Engineer: The target is a lasso peptide biosynthesis PqqD family chaperone from Paenibacillus: MAANTAITSTDKIIQAQGGLVTDMDGEKVMMSITNGKYYSLGEVGSRIWELAASPVSMEDIVSALLQEYEVDPAACRTEVAMFLEQLRREGLIHVAPAERL

The starting binder is a nanobody, numbered sequentially along its chain: EVQLQESGGGLVQAGGSLRLSCAASGSNFRILLEGWYRQAPGKQREVVAVITSGGNTEYVDSVKGRFTISRDNAKNTVYLQMNSLKPEDTAVYYCNVLVRTRGLREEWGKGTLVTVSS

A model of the two together, with the target as the first chain:
């Protein structure tokens, strides 16, 4: 991506190709060939990753998590944003502006 | 604790093939990911190929189509079949596993030298 702008609530997020994912007792562990690094996603992070298997907005990710977990909505939005920015920084997701259907 | 035993390195002419093996032994562990890394003289160690416990694989671009990682679950052994070898493949090759014990632990083999002559 040419511009380094923050992920907005309506941007579309999707998993990047080229990473490997395996399961550790219901949680995802990822390997990035490009970075030569392992990533442990935790329970909620693993669910976010699964939701990004198809293009999904940050606001839809937050909505799904609020339905599935007992979490504070403001904290959830903050944590999702931070997590997605970390994944983008590592090249594990792609982010694109929302598009007309 | 997990111990790794590598074998199969050696000297080969360009265009040739080698097969590396890495046998894992020990107790109280579950293998999540296995891989091969290499370190050429004067360079940092780099990942070459990785395989998950479920059989999914990935490769660094420079070896795609030439190298194949595979696993024999019965022998707890991972292989790297290296075909169409080039002088730039010369390196010490290391087996690496990511294992589940109480937490995540990365274990490394001692390395096996592959030399590809022109």
């Amino acid at each position: 991506m040419a511009a380094n702008t923050a992920i907005t609530s309506t941007d579309k997020i999707i998993q990047a190709q080229g990473g490997l994912v395996t399961d550790m007792d219901g949680e995802k562990v990822m390997m990035s060939i490009t970075n030569g690094k392992y990533y442990s996603l935790g329970e909620v992070g693993s669910r976010i990753w699964e939701l990004a298997a198809s293009p999904v907005s940050m606001e839809d990710i937050v909505s799904a998590l609020l339905q599935e977990y007992e979490v504070d909505p403001a904290a959830c939005r903050t944590e999702v944003a931070m997590f997605l920015e970390q994944l983008r920084r590592e090249g594990l997701i792609h982010v694109a502006p929302a598009e007309r259907l | 604790e997990v111990q790794l035993q590598e074998s199969g390195g050696g000297l080969v002419q360009a265009g040739g093939s080698l097969r590396l093996s890495c046998a894992a032994s020990g107790s109280n562990f579950r293998i999540l990911l296995e891989g091969w890394y290499r370190q050429a003289p004067g360079k940092q160690r780099e990942v070459v190929a990785v395989i998950t416990s479920g059989g999914n694989t990935e490769y660094v671009d420079s070896v795609k189509g030439r190298f194949t990682i595979s696993r024999d679950n019965a022998k707890n052994t991972v292989y790297l079949q290296m075909n169409s070898l080039k002088p730039e493949d010369t390196a010490v090759y290391y087996c690496n596993v990511l294992v589940r014990t109480r937490g995540l632990r990365e274990e490394w083999g001692k390395g096996t030298l592959v030399t590809v002559s022109s």

Where do they meet?

Analyst: On a mostly strand-built target surface that includes L20, V21, T22, M24, V29, M31 and Y38, with D25 and I33 in loops. All three binder CDRs reach it, as does framework V47. Every structure and binding effect here is computed, and none is measured.

Engineer: What does the variant with T52N and G103H do?

Analyst: Predicted binding is essentially unchanged, so the start remains the current lead. In CDR2, T52 rests against target L20 and T22, while asparagine keeps L20 and trades T22 for a hydrogen bond to the target's V21 backbone. Binder L33 also picks up L20. CDR3 position 103 makes no lasting contact either way.

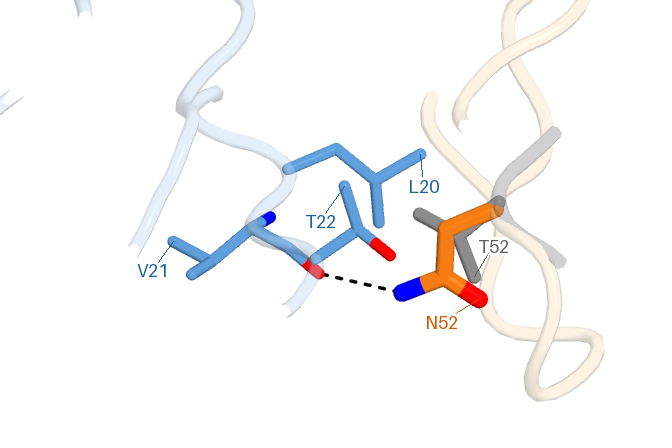
T52N beside target L20, V21 and T22, with the old side chain gray, the new one orange and target residues blue. These views use one predicted model apiece and draw its polar contacts as dashes; the text counts only contacts that most of the models share.

Engineer: And T52N with N56E?

Analyst: Computed binding goes up, and this becomes the current lead. N52 makes the same backbone bond, while CDR2 position 56 goes from grazing target L20 to grazing both L20 and V21. Such faint contacts don't explain why this pairing fares better.

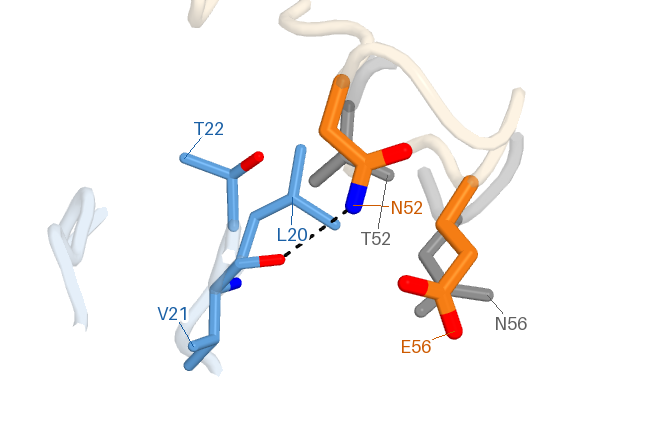
T52N and N56E with target L20, V21 and T22.

Engineer: What about N52H and S53T?

Analyst: They are predicted to weaken binding greatly. In the current lead, N52 and S53 hydrogen-bond to target V21 and T22, respectively. Larger side chains may spoil that geometry, but the variant cannot be placed reliably, so its contacts are unknown.

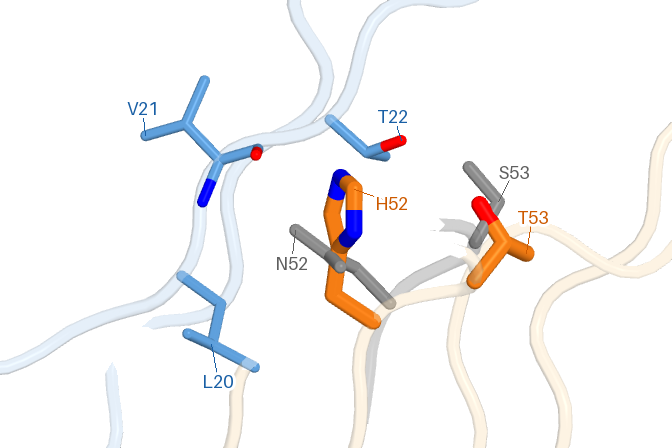
N52H and S53T near target L20, V21 and T22.

Engineer: How does N52A with L98D fare?

Analyst: Predicted binding is sharply reduced, with no dependable bound structure. Alanine cannot make asparagine's side-chain hydrogen bond, and aspartate puts a charge where CDR3's L98 lies against target Y38. Either could be responsible.

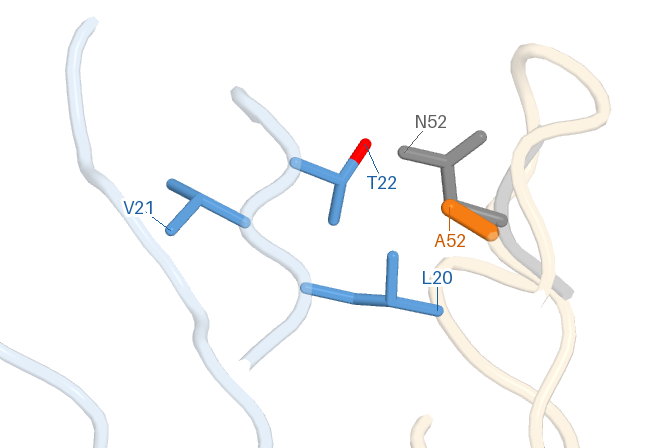
N52A with target L20, V21 and T22.

Engineer: And E58S with R100E?

Analyst: Computed binding holds about level, and neither is kept. CDR2 position 58 shifts from target L20 to target I33, which binder V60 now also meets. CDR3 position 100 loses its salt bridge to target D25 but still touches M24, suggesting that this bridge is dispensable.

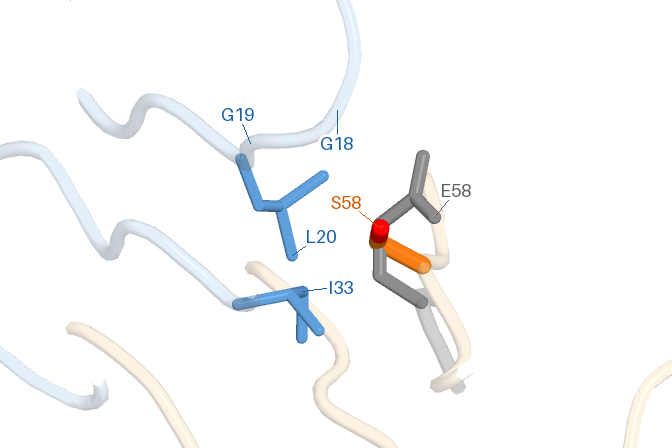
E58S among target G18, G19, L20 and I33.

Engineer: What happens with L32F and V50T?

Analyst: The pair is computed to be unfavorable. In CDR1, F32 retains leucine's contact with target M24 and adds a backbone hydrogen bond to T22, while binder S53 loses its own bond there. In CDR2, V50 covers target L20, M31 and I33, but threonine gives up M31. A hydroxyl may suit that greasy patch poorly, though neither substitution is isolated.

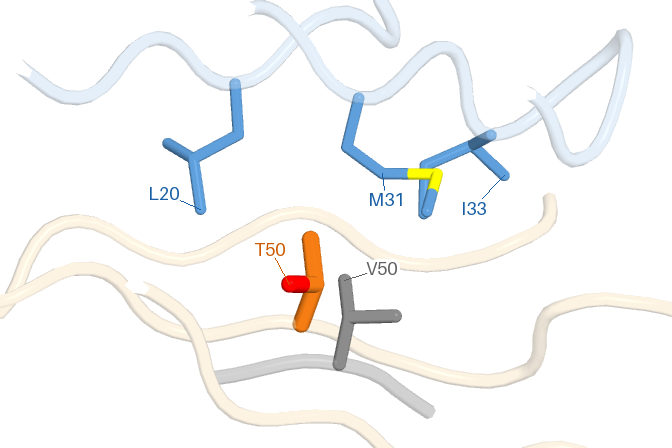
V50T beside target L20, M31 and I33.

Engineer: How about L32T with E58F?

Analyst: Computed binding goes down steeply, and no trustworthy arrangement emerges. Threonine offers less hydrophobic surface than L32 presents to target M24, and a rigid ring may not fit where E58 lies along target L20. Both reasons are inferences.

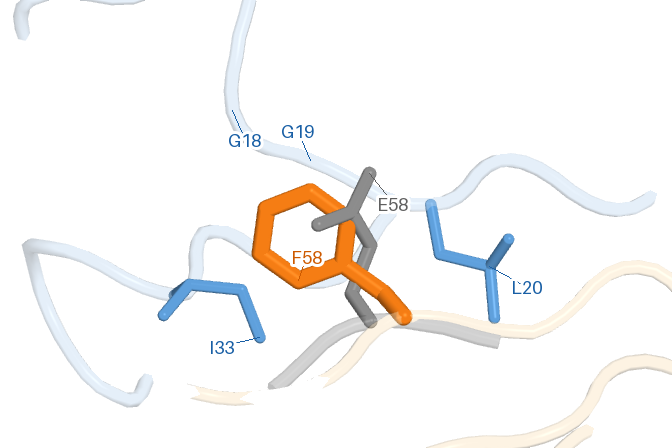
E58F with target G18, G19, L20 and I33.

Engineer: What do L104V and E106F do in CDR3?

Analyst: They are predicted to impair binding severely. The current lead sets L104 against target M24 and E106 against target Y38. Valine might fall short, or phenylalanine might crowd the tyrosine, but the modelled complex is too uncertain to tell.

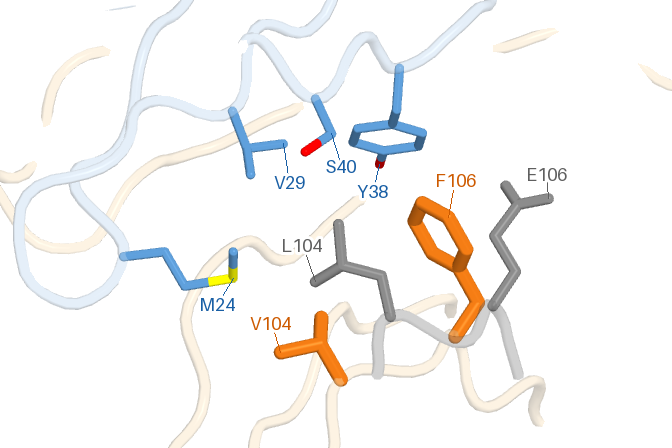
L104V and E106F near target M24, V29, Y38 and S40.

Engineer: And R100E with E106D?

Analyst: Predicted binding hardly moves, so the current lead stands. E100 keeps the contact with target M24 but replaces the salt bridge with a like charge near target D25. The shorter D106 only skims target Y38. Neither the bridge nor glutamate's full reach appears essential.

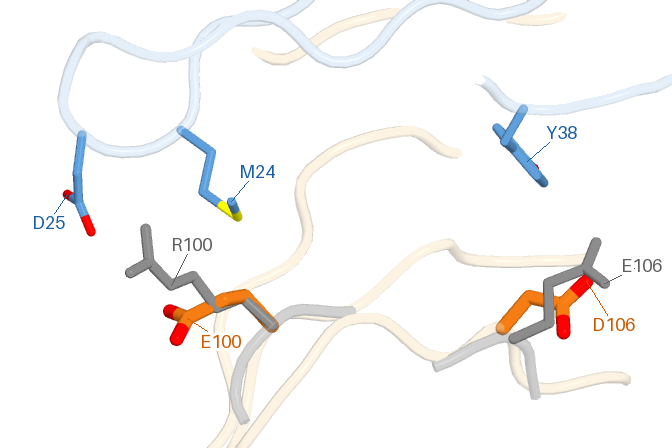
R100E and E106D with target M24, D25 and Y38.

Engineer: What comes of V50N and E56A?

Analyst: This variant is computed to be strongly unfavorable and has no credible placement. E56 only brushes the target, whereas V50 sits on target L20, M31 and I33. A polar amide on that patch is a plausible cause, echoing V50T, but E56A could contribute.

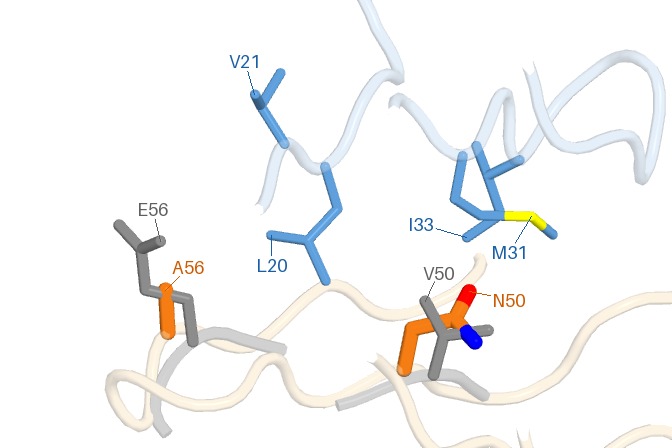
V50N and E56A beside target L20, V21, M31 and I33.

Engineer: How does L98E with R100M compare?

Analyst: Predicted binding is much reduced, and the new contacts cannot be read. Methionine cannot form R100's salt bridge, but other variants tolerate that loss. Suspicion therefore falls on replacing L98 with an acid beside the ring of target Y38, as in the L98D variant.

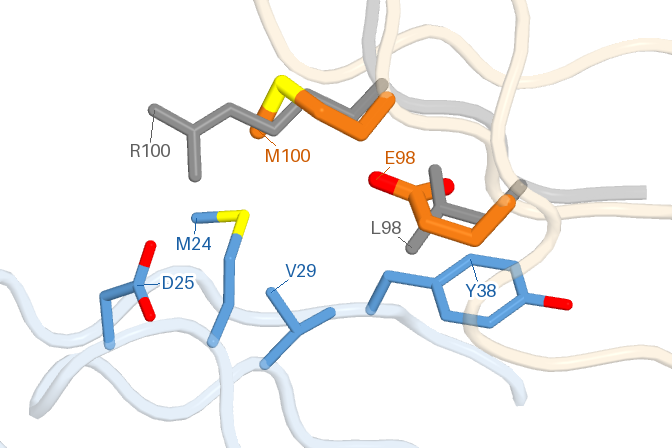
L98E and R100M with target M24, D25, V29 and Y38.

Engineer: And L33R with N96M?

Analyst: Computed binding drops heavily, leaving the binder's position unresolved. In CDR1, L33 nestles against target L20, T22 and Y38, where arginine would probably bury a charge. In CDR3, methionine cannot reproduce N96's hydrogen bond to target Y38. The two effects can't be separated.

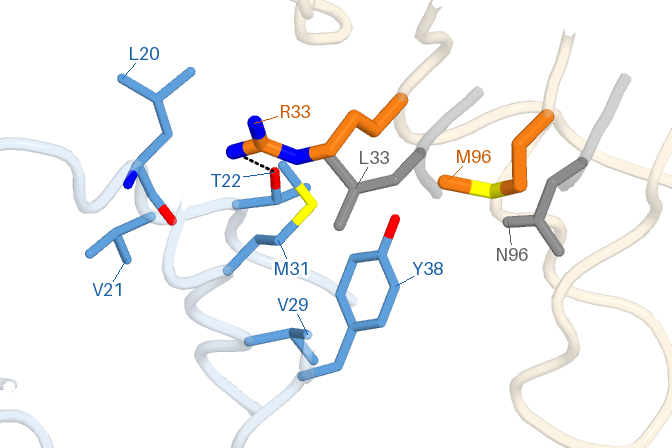
L33R and N96M among target L20, V21, T22, V29, M31 and Y38.

Engineer: What about T57V and Y59F?

Analyst: They are computed to be roughly neutral and are not carried forward. Before and after, these CDR2 positions only graze target L20 and I33, respectively, so their hydroxyls seem to matter little.

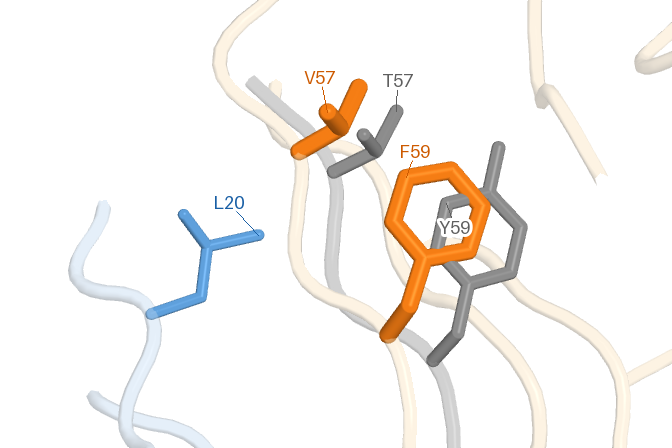
T57V and Y59F near target L20.

Engineer: How do L33V and I51W fare?

Analyst: Predicted binding stays about the same, as does the choice of lead. The smaller V33 keeps target Y38 but loses L20 and T22, while CDR2 position 51 remains at the fringe of L20. Binder N52 takes over from S53 in hydrogen-bonding to target T22, which may offset some lost packing.

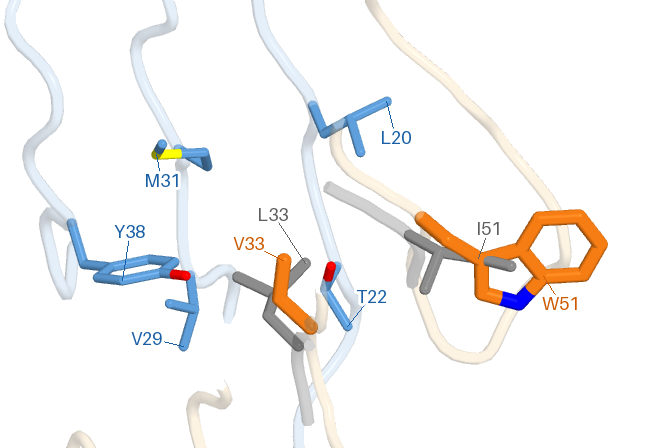
L33V and I51W with target L20, T22, V29, M31 and Y38.

Engineer: And N28T with E58Q?

Analyst: There is no clear change in computed binding, so neither is kept. CDR1 position 28 has no persistent contact in either form. Q58 adds target G18 and I33 to glutamate's contact with L20, without evident benefit.

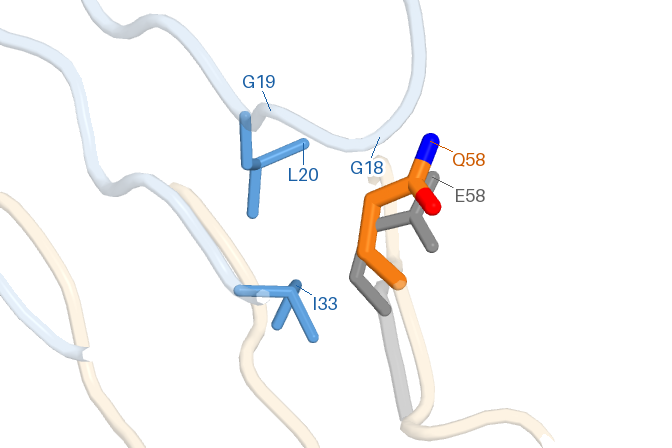
E58Q beside target G18, G19, L20 and I33.

Engineer: What happens with N52M and R100M?

Analyst: They are predicted to weaken binding. M52 spreads over target L20, V21 and T22 but forfeits the backbone hydrogen bond, and M100 lets go of target M24 and D25. Binder L33 and S53 also lose target T22. The added packing apparently cannot repay these combined losses.

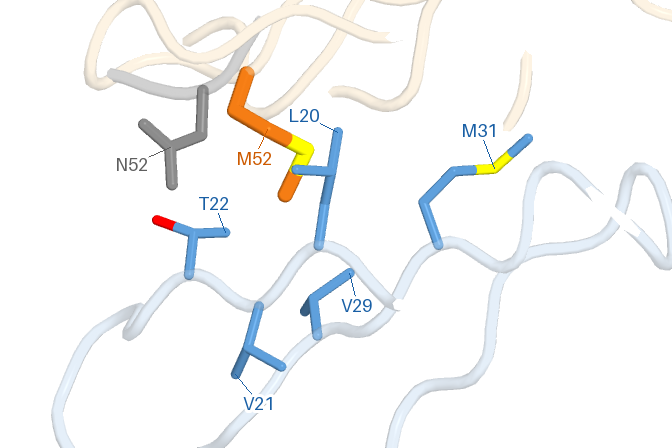
N52M with target L20, V21, T22, V29 and M31.

Engineer: And L33F with R100K?

Analyst: Predicted binding is greatly improved, making this the current lead. F33 keeps leucine's contacts with target L20, T22 and Y38 and adds V21, V29, M30 and M31. K100 stays on target M24 without the salt bridge. Binder L32 gains packing against target T22, while S53 loses its bond there. The aromatic ring probably fills the hydrophobic surface more completely, although its effect is not isolated from R100K.

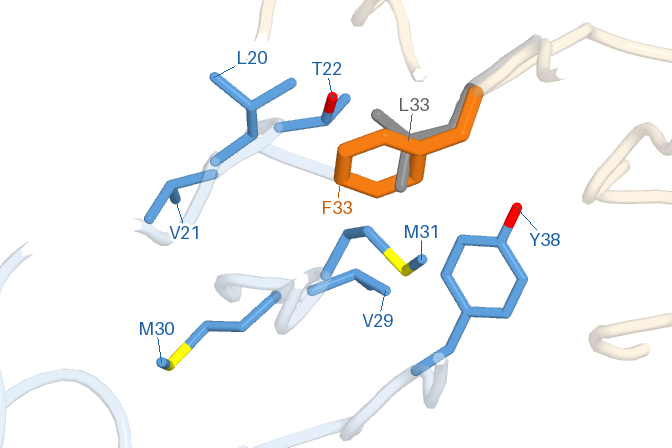
L33F among target L20, V21, T22, V29, M30, M31 and Y38.

Engineer: Which design ranks highest overall?

Analyst: The one carrying L33F, T52N, N56E and R100K. Its predicted binding is far better than the start's, with moderate confidence in the modelled interface. Its sequence is: EVQLQESGGGLVQAGGSLRLSCAASGSNFRILFEGWYRQAPGKQREVVAVINSGGETEYVDSVKGRFTISRDNAKNTVYLQMNSLKPEDTAVYYCNVLVKTRGLREEWGKGTLVTVSS

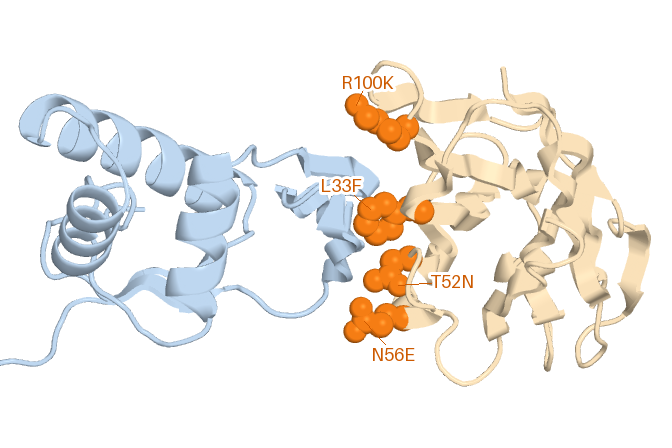
The whole final complex, with the target pale blue, the binder pale orange and side chains that differ from the start as orange spheres.

Engineer: So what does this target want from a binder?

Analyst: The predictions favor hydrophobic coverage of its strands with a few well-placed hydrogen bonds. On the binder, that means phenylalanine at 33, valine at 50 over target L20 and M31, leucine at 98 against target Y38, and leucines at 32 and 104 around target M24. Binder N52 bonds to the target's V21 backbone, and N96 to target Y38. Binder V47 adds packing and R30 pairs with target D25, though neither is varied.

Binder positions 57 and 59 appear to tolerate conservative changes, 58 accepts other polar side chains, and 100 need not be positive. The predictions disfavor variants with a charge at 33 or 98, a polar residue at 50, or histidine, alanine or methionine at 52. They also disfavor shortening 32 or 104 while placing a ring at 58 or 106, respectively. Because the substitutions come in pairs, each single-position preference remains an inference.